User: What is the target?

Advisor: A bacterial N-acetyltransferase, possibly just one domain of it. The binder is a nanobody. Every structure and binding outcome here is computed, and none is measured.

User: These are the starting sequences, each numbered sequentially rather than by an antibody scheme.

Target: MGKIIDNTIARRFEMDLEGQIVFANYRIDQNILFINYVESPPELRGTGAAGKLMEGIMGIAKERSYKVVPICSYAVSWIRRHEEYQSLLV

Nanobody: EVQLVESGGGLVQAGGSLRLSCAASGSISGFVVTGWYRQAPGKQRVVVASILIGGLIVYSNSVKGRFTISRDNAKNTVYLQMNSLKPEDTAVYYCWLLTKNPERYWGQGTQVTVSS

Predicted complex (target, then binder):
């Protein structure tokens, strides 16, 4: 449920929620994970889908020992509201 | 190309304070990370404190509550106020900037020595 796929070819994390894909474009450089853009399809707006994706991405960053740099305003705002993940920031 | 010059290091007794400064030769407002790393003898360079895009501020657990990072964009300067210093804080402290491209800029470092 809400499993995140690391699409390394497209450089994006993807989550399928009831047939709709929420995703985040990323770049990895020298163990830093840049979260460049987060997109939720219109069908998932207001459902918390992008937040679920962000939580999963931070879990992956912890598991893989990445440090995170949020680039887009959504990622910045989300991490600001979720202090438990801020220790993973660069 | 941006050049970084650290200052403010030195020898201080445990419990004391130091204020580090990092002057940049150009604007720092466009960097996605502005921060301080330190390298103790025989150890790897590790993050101390960072200001990220959007104003997020992060401290390593070992300095939280004792150190304060700040910046003055008008002066293109990043600061690290270090209070309640411990011998374990002894290290070379490096100013560090990161762009979104990414490009990394490092200062030459300033020595901080905390005696017991």
């Amino acid at each position: 449920m809400g499993k995140i796929i690391d699409n390394t070819i497209a450089r994006r994390f993807e989550m399928d929620l009831e047939g709709q894909i929420v995703f985040a474009n990323y770049r990895i450089d020298q163990n830093i994970l840049f979260i460049n853009y987060v997109e939720s399809p219109p069908e998932l707006r207001g459902t918390g889908a992008a937040g679920k994706l962000m939580e999963g991405i931070m879990g992956i960053a912890k598991e893989r020992s990445y440090k995170v740099v949020p680039i887009c305003s959504y990622a910045v705002s989300w991490i600001r509201r979720h202090e438990e993940y801020q220790s993973l920031l660069v | 190309e941006v050049q970084l010059v650290e200052s403010g290091g030195g020898l201080v007794q445990a419990g004391g304070s130091l204020r580090l400064s990092c002057a940049a030769s150009g604007s720092i407002s466009g960097f996605v990370v502005t921060g301080w790393y330190r390298q103790a003898p025989g150890k790897q360079r590790v993050v101390v404190a960072s200001i990220l895009i959007g104003g997020l501020i992060v401290y390593s657990n070992s300095v939280k509550g004792r150190f304060t990072i700040s910046r003055d964009n008008a002066k293109n300067t990043v600061y690290l106020q270090m209070n309640s210093l411990k011998p374990e804080d002894t290290a070379v402290y490096y100013c560090w900037l990161l762009t979104k491209n990414p490009e990394r800029y490092w200062g030459q470092g300033t020595q901080v020595t905390v005696s017991s």

Where is the site?

Advisor: It spans the target's strand residues Arg27, Asp29, Ile32, Phe34 and Val69, loop residues Gln30, Ile71, Leu89 and Val90, and helical residues including Val76 and Arg80. Each variant edits the incumbent, the best nanobody so far, and is compared with it.

User: Does L56F/L98F reduce predicted affinity?

Advisor: Yes, the modelled drop is large. In CDR2, Phe56 keeps the target's Arg80 and Leu89 but trades Val76 and Ile79 for Gln86. In CDR3, Phe98 adds the target's Ile32 to Phe34. The rings may fit poorly, though neither is tested alone here.

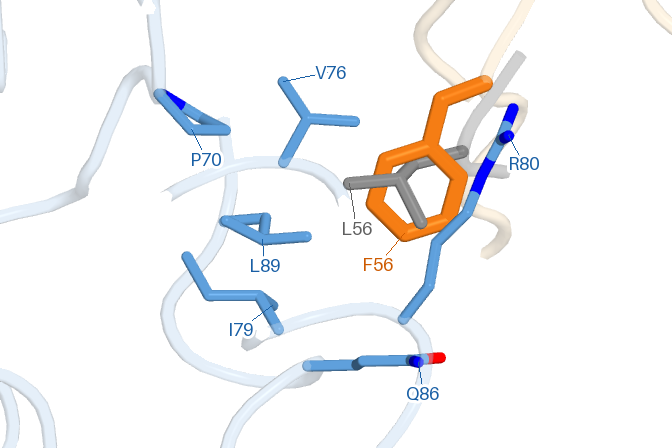
L56F near target Val76, Ile79 and Arg80, with the old side chain gray, the new orange and the target blue. Throughout, dashed lines are the polar contacts of just the one model drawn; the text goes by what most predictions agree on, which may be fewer bonds.

User: Would I57P/L98Y be expected to bind more weakly or more strongly?

Advisor: Much more weakly, by prediction. Position 57 makes no lasting contact either way. Tyr98 reaches the target's Ile32 and Phe34, while packing against Val69, Val76 and Asp29 disappears elsewhere. Either edit could be responsible.

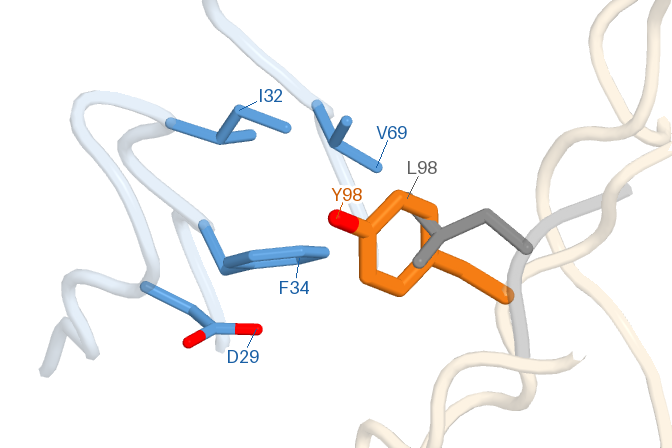
L98Y near target Ile32 and Phe34.

User: Suppose L56Y were present. Would the modelled binder be poorer?

Advisor: Yes, a far poorer one is predicted. Leu56 nestles against the target's Val76, Ile79, Arg80 and Leu89, whereas Tyr56 cannot be placed with confidence. Its bulk may be excessive, but there are no reliable contacts to confirm that.

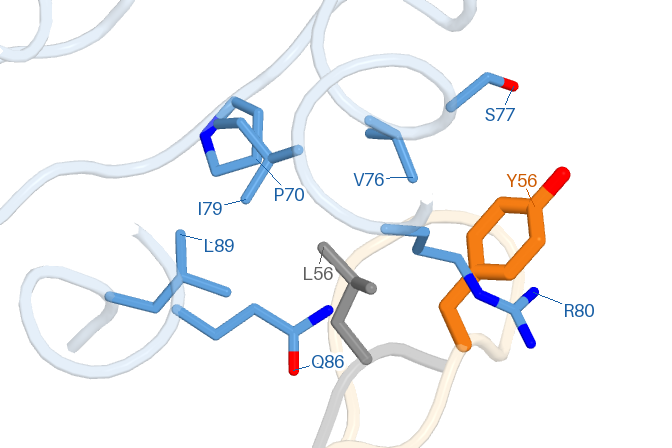
L56Y near target Val76, Ile79, Arg80 and Leu89.

User: Does V32T make a better predicted binder?

Advisor: No, it is computed to be much worse. CDR1's Val32 rests on the target's Val69 and Ile71, which threonine only grazes. Replacing a methyl with a hydroxyl probably suits this greasy patch badly.

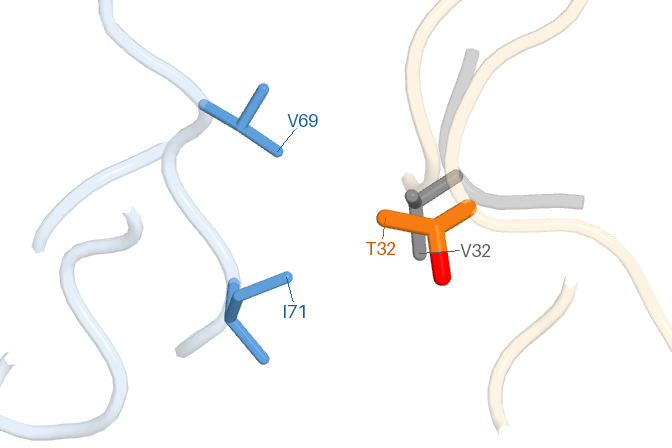
V32T near target Val69 and Ile71.

User: Does R104M strengthen the modelled hold?

Advisor: No, predicted binding gets far weaker. CDR3's Arg104 forms a salt bridge with the target's Asp29 and hydrogen bonds to its backbone and to Gln30. Uncharged methionine merely brushes Gln30 and Ile32, so the lost polar pairing is the likely cause.

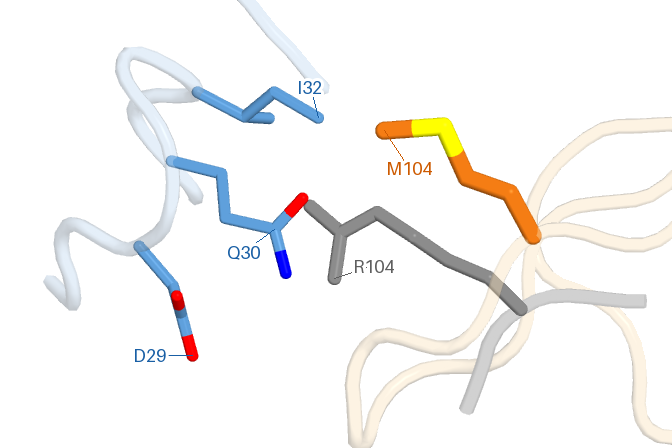
R104M near target Asp29, Gln30 and Ile32.

User: What does L52F do to predicted binding?

Advisor: It strengthens it in the model, giving a new incumbent. CDR2's Leu52 touches only the target's Leu89, while phenylalanine also covers Pro70 and Val90. The broader nonpolar contact apparently outweighs lost hydrogen bonds to the target's Val90 and Arg80.

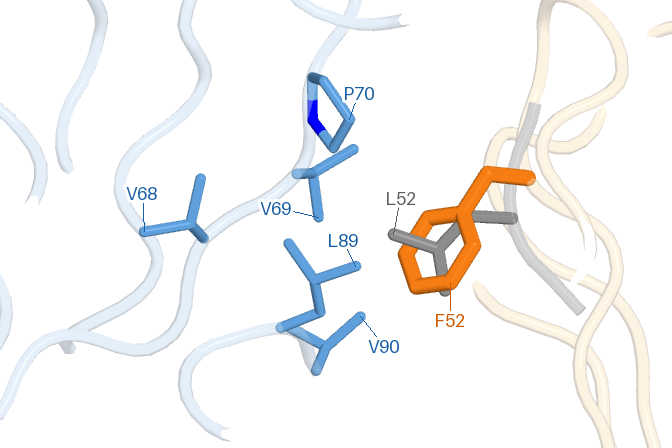
L52F near target Pro70, Leu89 and Val90.

User: Does T99S/K100L reduce predicted affinity?

Advisor: No, computed affinity rises, and both edits are kept. Position 99 stays clear of the target. Leu100 retains lysine's backbone hydrogen bond to the target's Arg27 and adds packing on Phe34, while backbone bonds to Arg27, Gln30 and Arg80 appear elsewhere. Removing a positive charge near Arg27 may help, but neither edit is isolated.

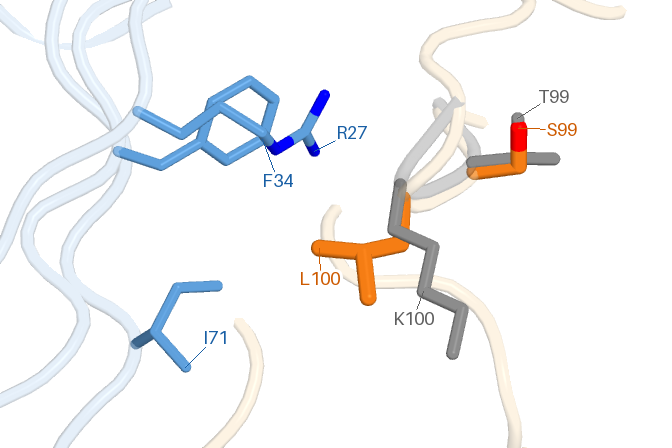
T99S/K100L near target Arg27 and Phe34.

User: Would N101S be expected to bind more weakly or more strongly?

Advisor: Probably neither; the predictions are roughly equal, so Asn101 stays. Both residues bond to the target's Arg27 through their backbone, which may explain why the side chain matters little.

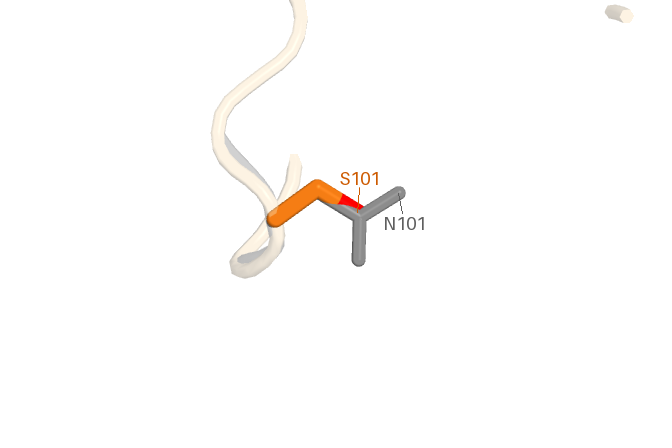
N101S, with no target residue close enough to draw.

User: Suppose I53P were present. Would the modelled binder be poorer?

Advisor: No, a better one is predicted, and it becomes the incumbent. Ile53 contacts the target's Ile71; proline adds Val69, although the binder's Phe52 leaves Pro70. Its compact ring plausibly fits this nonpolar surface and may stiffen CDR2.

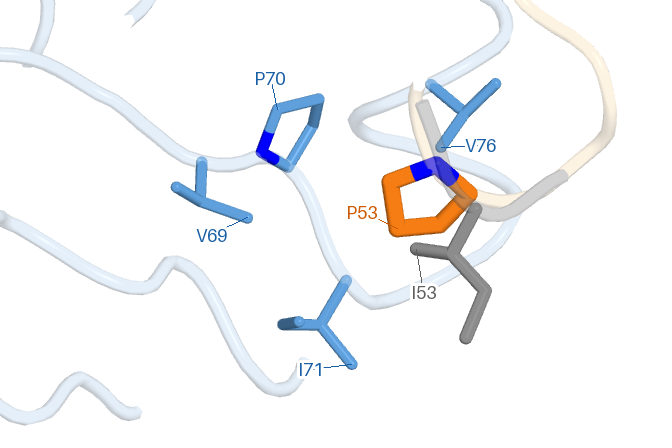
I53P near target Val69, Pro70 and Ile71.

User: Does P53S/L100F make a better predicted binder?

Advisor: No, it models as far worse. Small, polar Ser53 lets go of the target's Val69 and Ile71. Phe100 keeps the backbone bond but lies against the target's Arg27 instead of Phe34. Both give up nonpolar packing, so the blame cannot be divided.

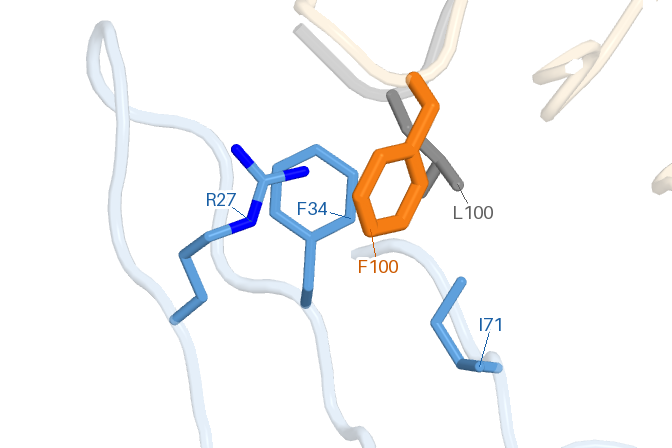
L100F near target Arg27 and Phe34.

User: Does L98F alone strengthen the modelled hold?

Advisor: No, predicted binding weakens sharply. Leu98 now sits between the target's Ile32 and Val90. Phenylalanine trades Val90 for Phe34, and the binder's Pro102 loses its Ile32 contact and Gln30 hydrogen bond. The larger side chain seems to displace CDR3.

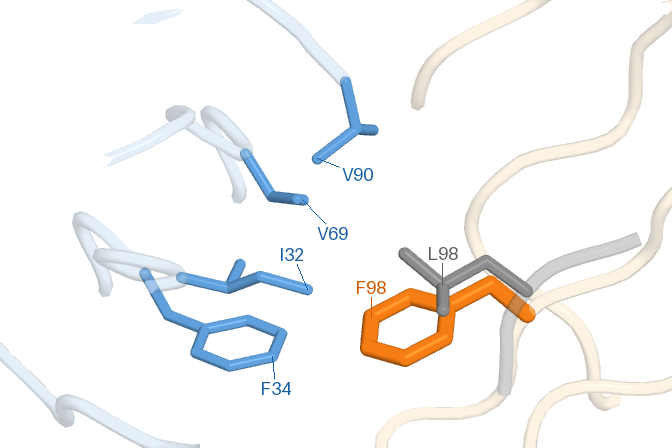
L98F near target Ile32, Phe34 and Val90.

User: What does F52L do to predicted binding?

Advisor: It weakens it in the model. Leucine keeps the target's Leu89 but not Val90, and the binder's Pro53 slips off Ile71. Ser50 of the binder regains its hydrogen bond to Val90, evidently too little to replace the ring.

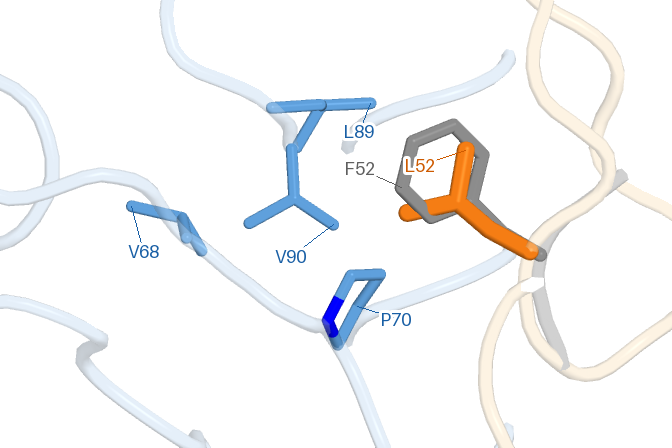
F52L near target Leu89 and Val90.

User: Does F52Y/G54Q reduce predicted affinity?

Advisor: No, computed affinity is about level, and the incumbent stands. Tyr52 stays on the target's Leu89 and swaps Val90 packing for a hydrogen bond to its backbone. Gln54 keeps glycine's bond to the target's Arg80, bonds to Ile71's backbone and touches Ser73 and Val76. The added contacts bring no net gain, and the edits could offset each other.

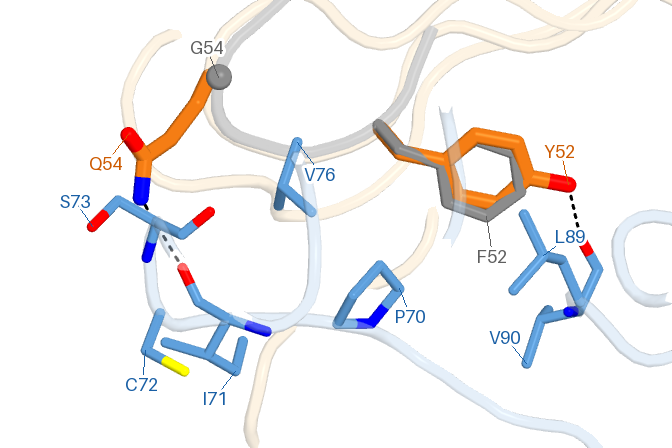
F52Y/G54Q near target Ile71, Ser73, Val76, Leu89 and Val90.

User: Would L98R be expected to bind more weakly or more strongly?

Advisor: Far more weakly, according to the prediction. Like phenylalanine, arginine contacts the target's Ile32 and Phe34 but abandons Val90. Excess size could explain every replacement tried here, with charge in nonpolar surroundings a further likely cost.

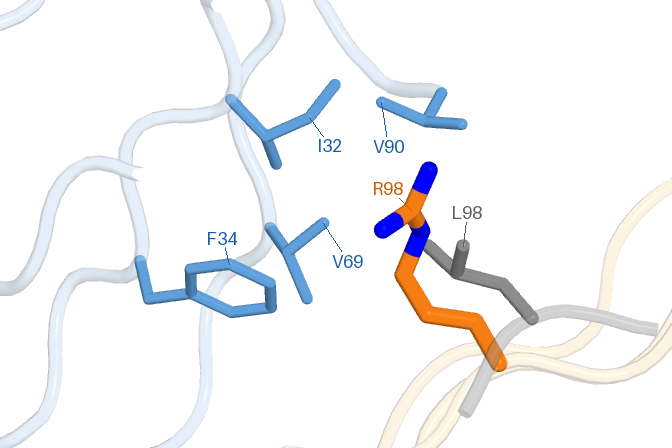
L98R near target Ile32, Phe34 and Val90.

User: Suppose V32L/P102R were present. Would the modelled binder be poorer?

Advisor: Yes, a poorer one is predicted. Leu32 reaches the target's Phe34 and Ile71, but the binder's Pro53 loses its packing. Arg102 gives up proline's contacts with the target's Asp29, Gln30 and Ile32 to lie against Phe34 and like-charged Arg27. Repulsion may contribute, though either edit could hurt.

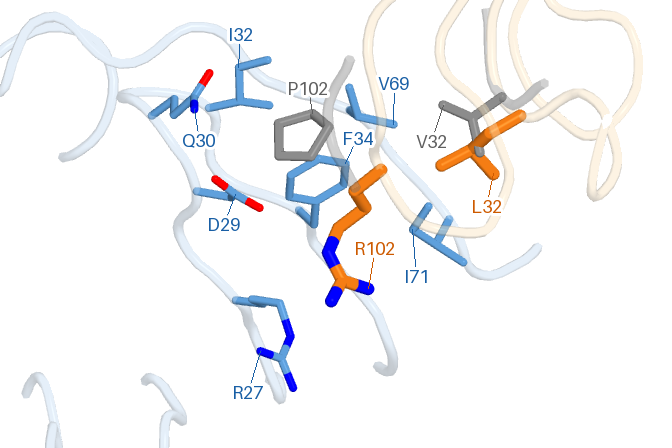
V32L/P102R near target Arg27, Asp29, Phe34 and Ile71.

User: Does P102G make a better predicted binder?

Advisor: No, it is computed to be worse. Glycine only skims the target's Asp29, Gln30 and Ile32, and the backbone bond to Gln30 goes. Proline probably supplies both contact surface and loop shape.

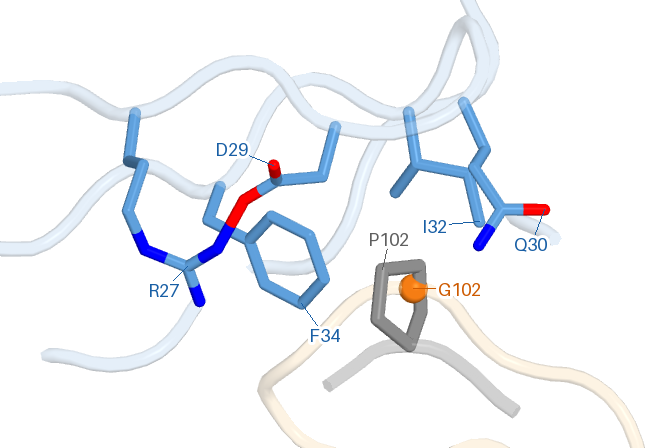
P102G near target Asp29, Gln30 and Ile32.

User: Does L56G strengthen the modelled hold?

Advisor: No, predicted binding gets weaker. Leu56 leans on the target's Arg80, which glycine hardly reaches, and the backbone bond to Arg80 shifts from the binder's Gly54 to Ile57. Given the aromatic variants too, a medium-sized side chain seems to fit best.

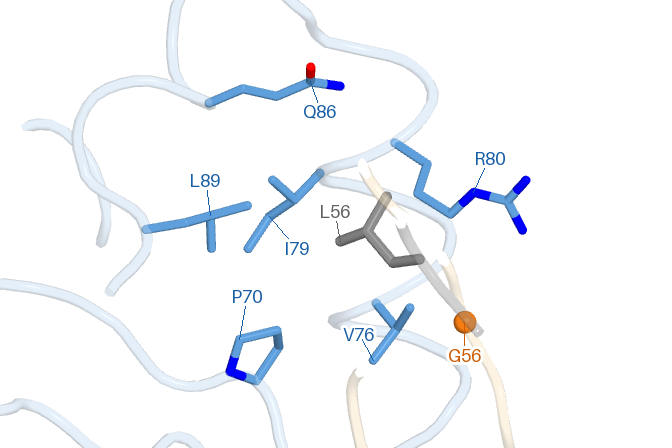
L56G near target Val76 and Arg80.

User: What does F52V/G55D do to predicted binding?

Advisor: It greatly weakens it in the model. Val52 keeps the target's Leu89 but loses Val90. Gly55 only just reaches the target's Arg80, and aspartate forms no stable contact, let alone a salt bridge. Losing the ring probably hurts, but Asp55 may too.

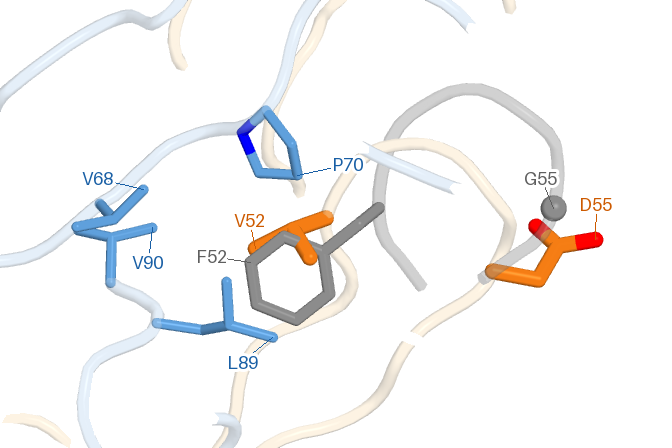
F52V/G55D near target Pro70, Leu89 and Val90.

User: Which design is best overall?

Advisor: The incumbent carrying L52F/I53P/T99S/K100L. It is predicted to bind far better than the start, with a confidently modelled interface.

Its sequence is: EVQLVESGGGLVQAGGSLRLSCAASGSISGFVVTGWYRQAPGKQRVVVASIFPGGLIVYSNSVKGRFTISRDNAKNTVYLQMNSLKPEDTAVYYCWLLSLNPERYWGQGTQVTVSS

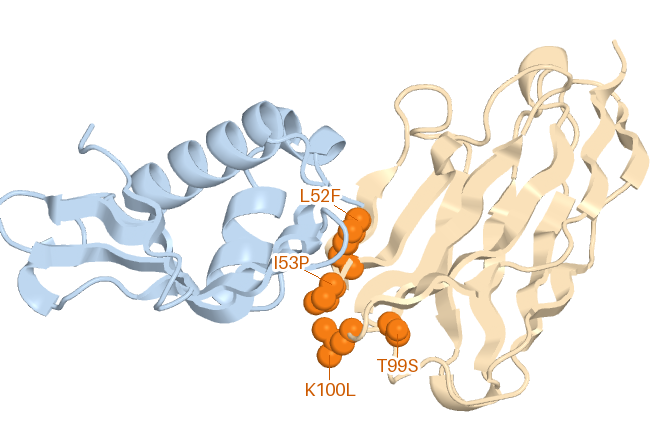
The final complex, with the target pale blue, the binder pale orange and side chains changed from the start as orange spheres.

User: What does this target want from a binder?

Advisor: The predictions favor closely fitted nonpolar side chains. In CDR2, that means an aromatic ring at 52 over the target's Leu89 and Val90, proline at 53 on Val69 and Ile71, and leucine at 56 against Arg80. In CDR3, they favor leucine at 98 between the target's Ile32 and Val90, and proline at 102 beside Asp29 and Gln30. Leucine at 100, on Phe34, is supported only through paired edits.

The binder's Val33 and Trp96 also cover the target's Val90, while backbone hydrogen bonds reach Arg27, Gln30 and Arg80. Position 101 tolerates serine. Val32 and Arg104 look worth keeping from the early variants, though neither is a main contact in the final model.

The predictions disfavor aromatics at 56 or 98, arginine at 98, threonine at 32, methionine at 104, smaller side chains at 52, and glycine at 56 or 102.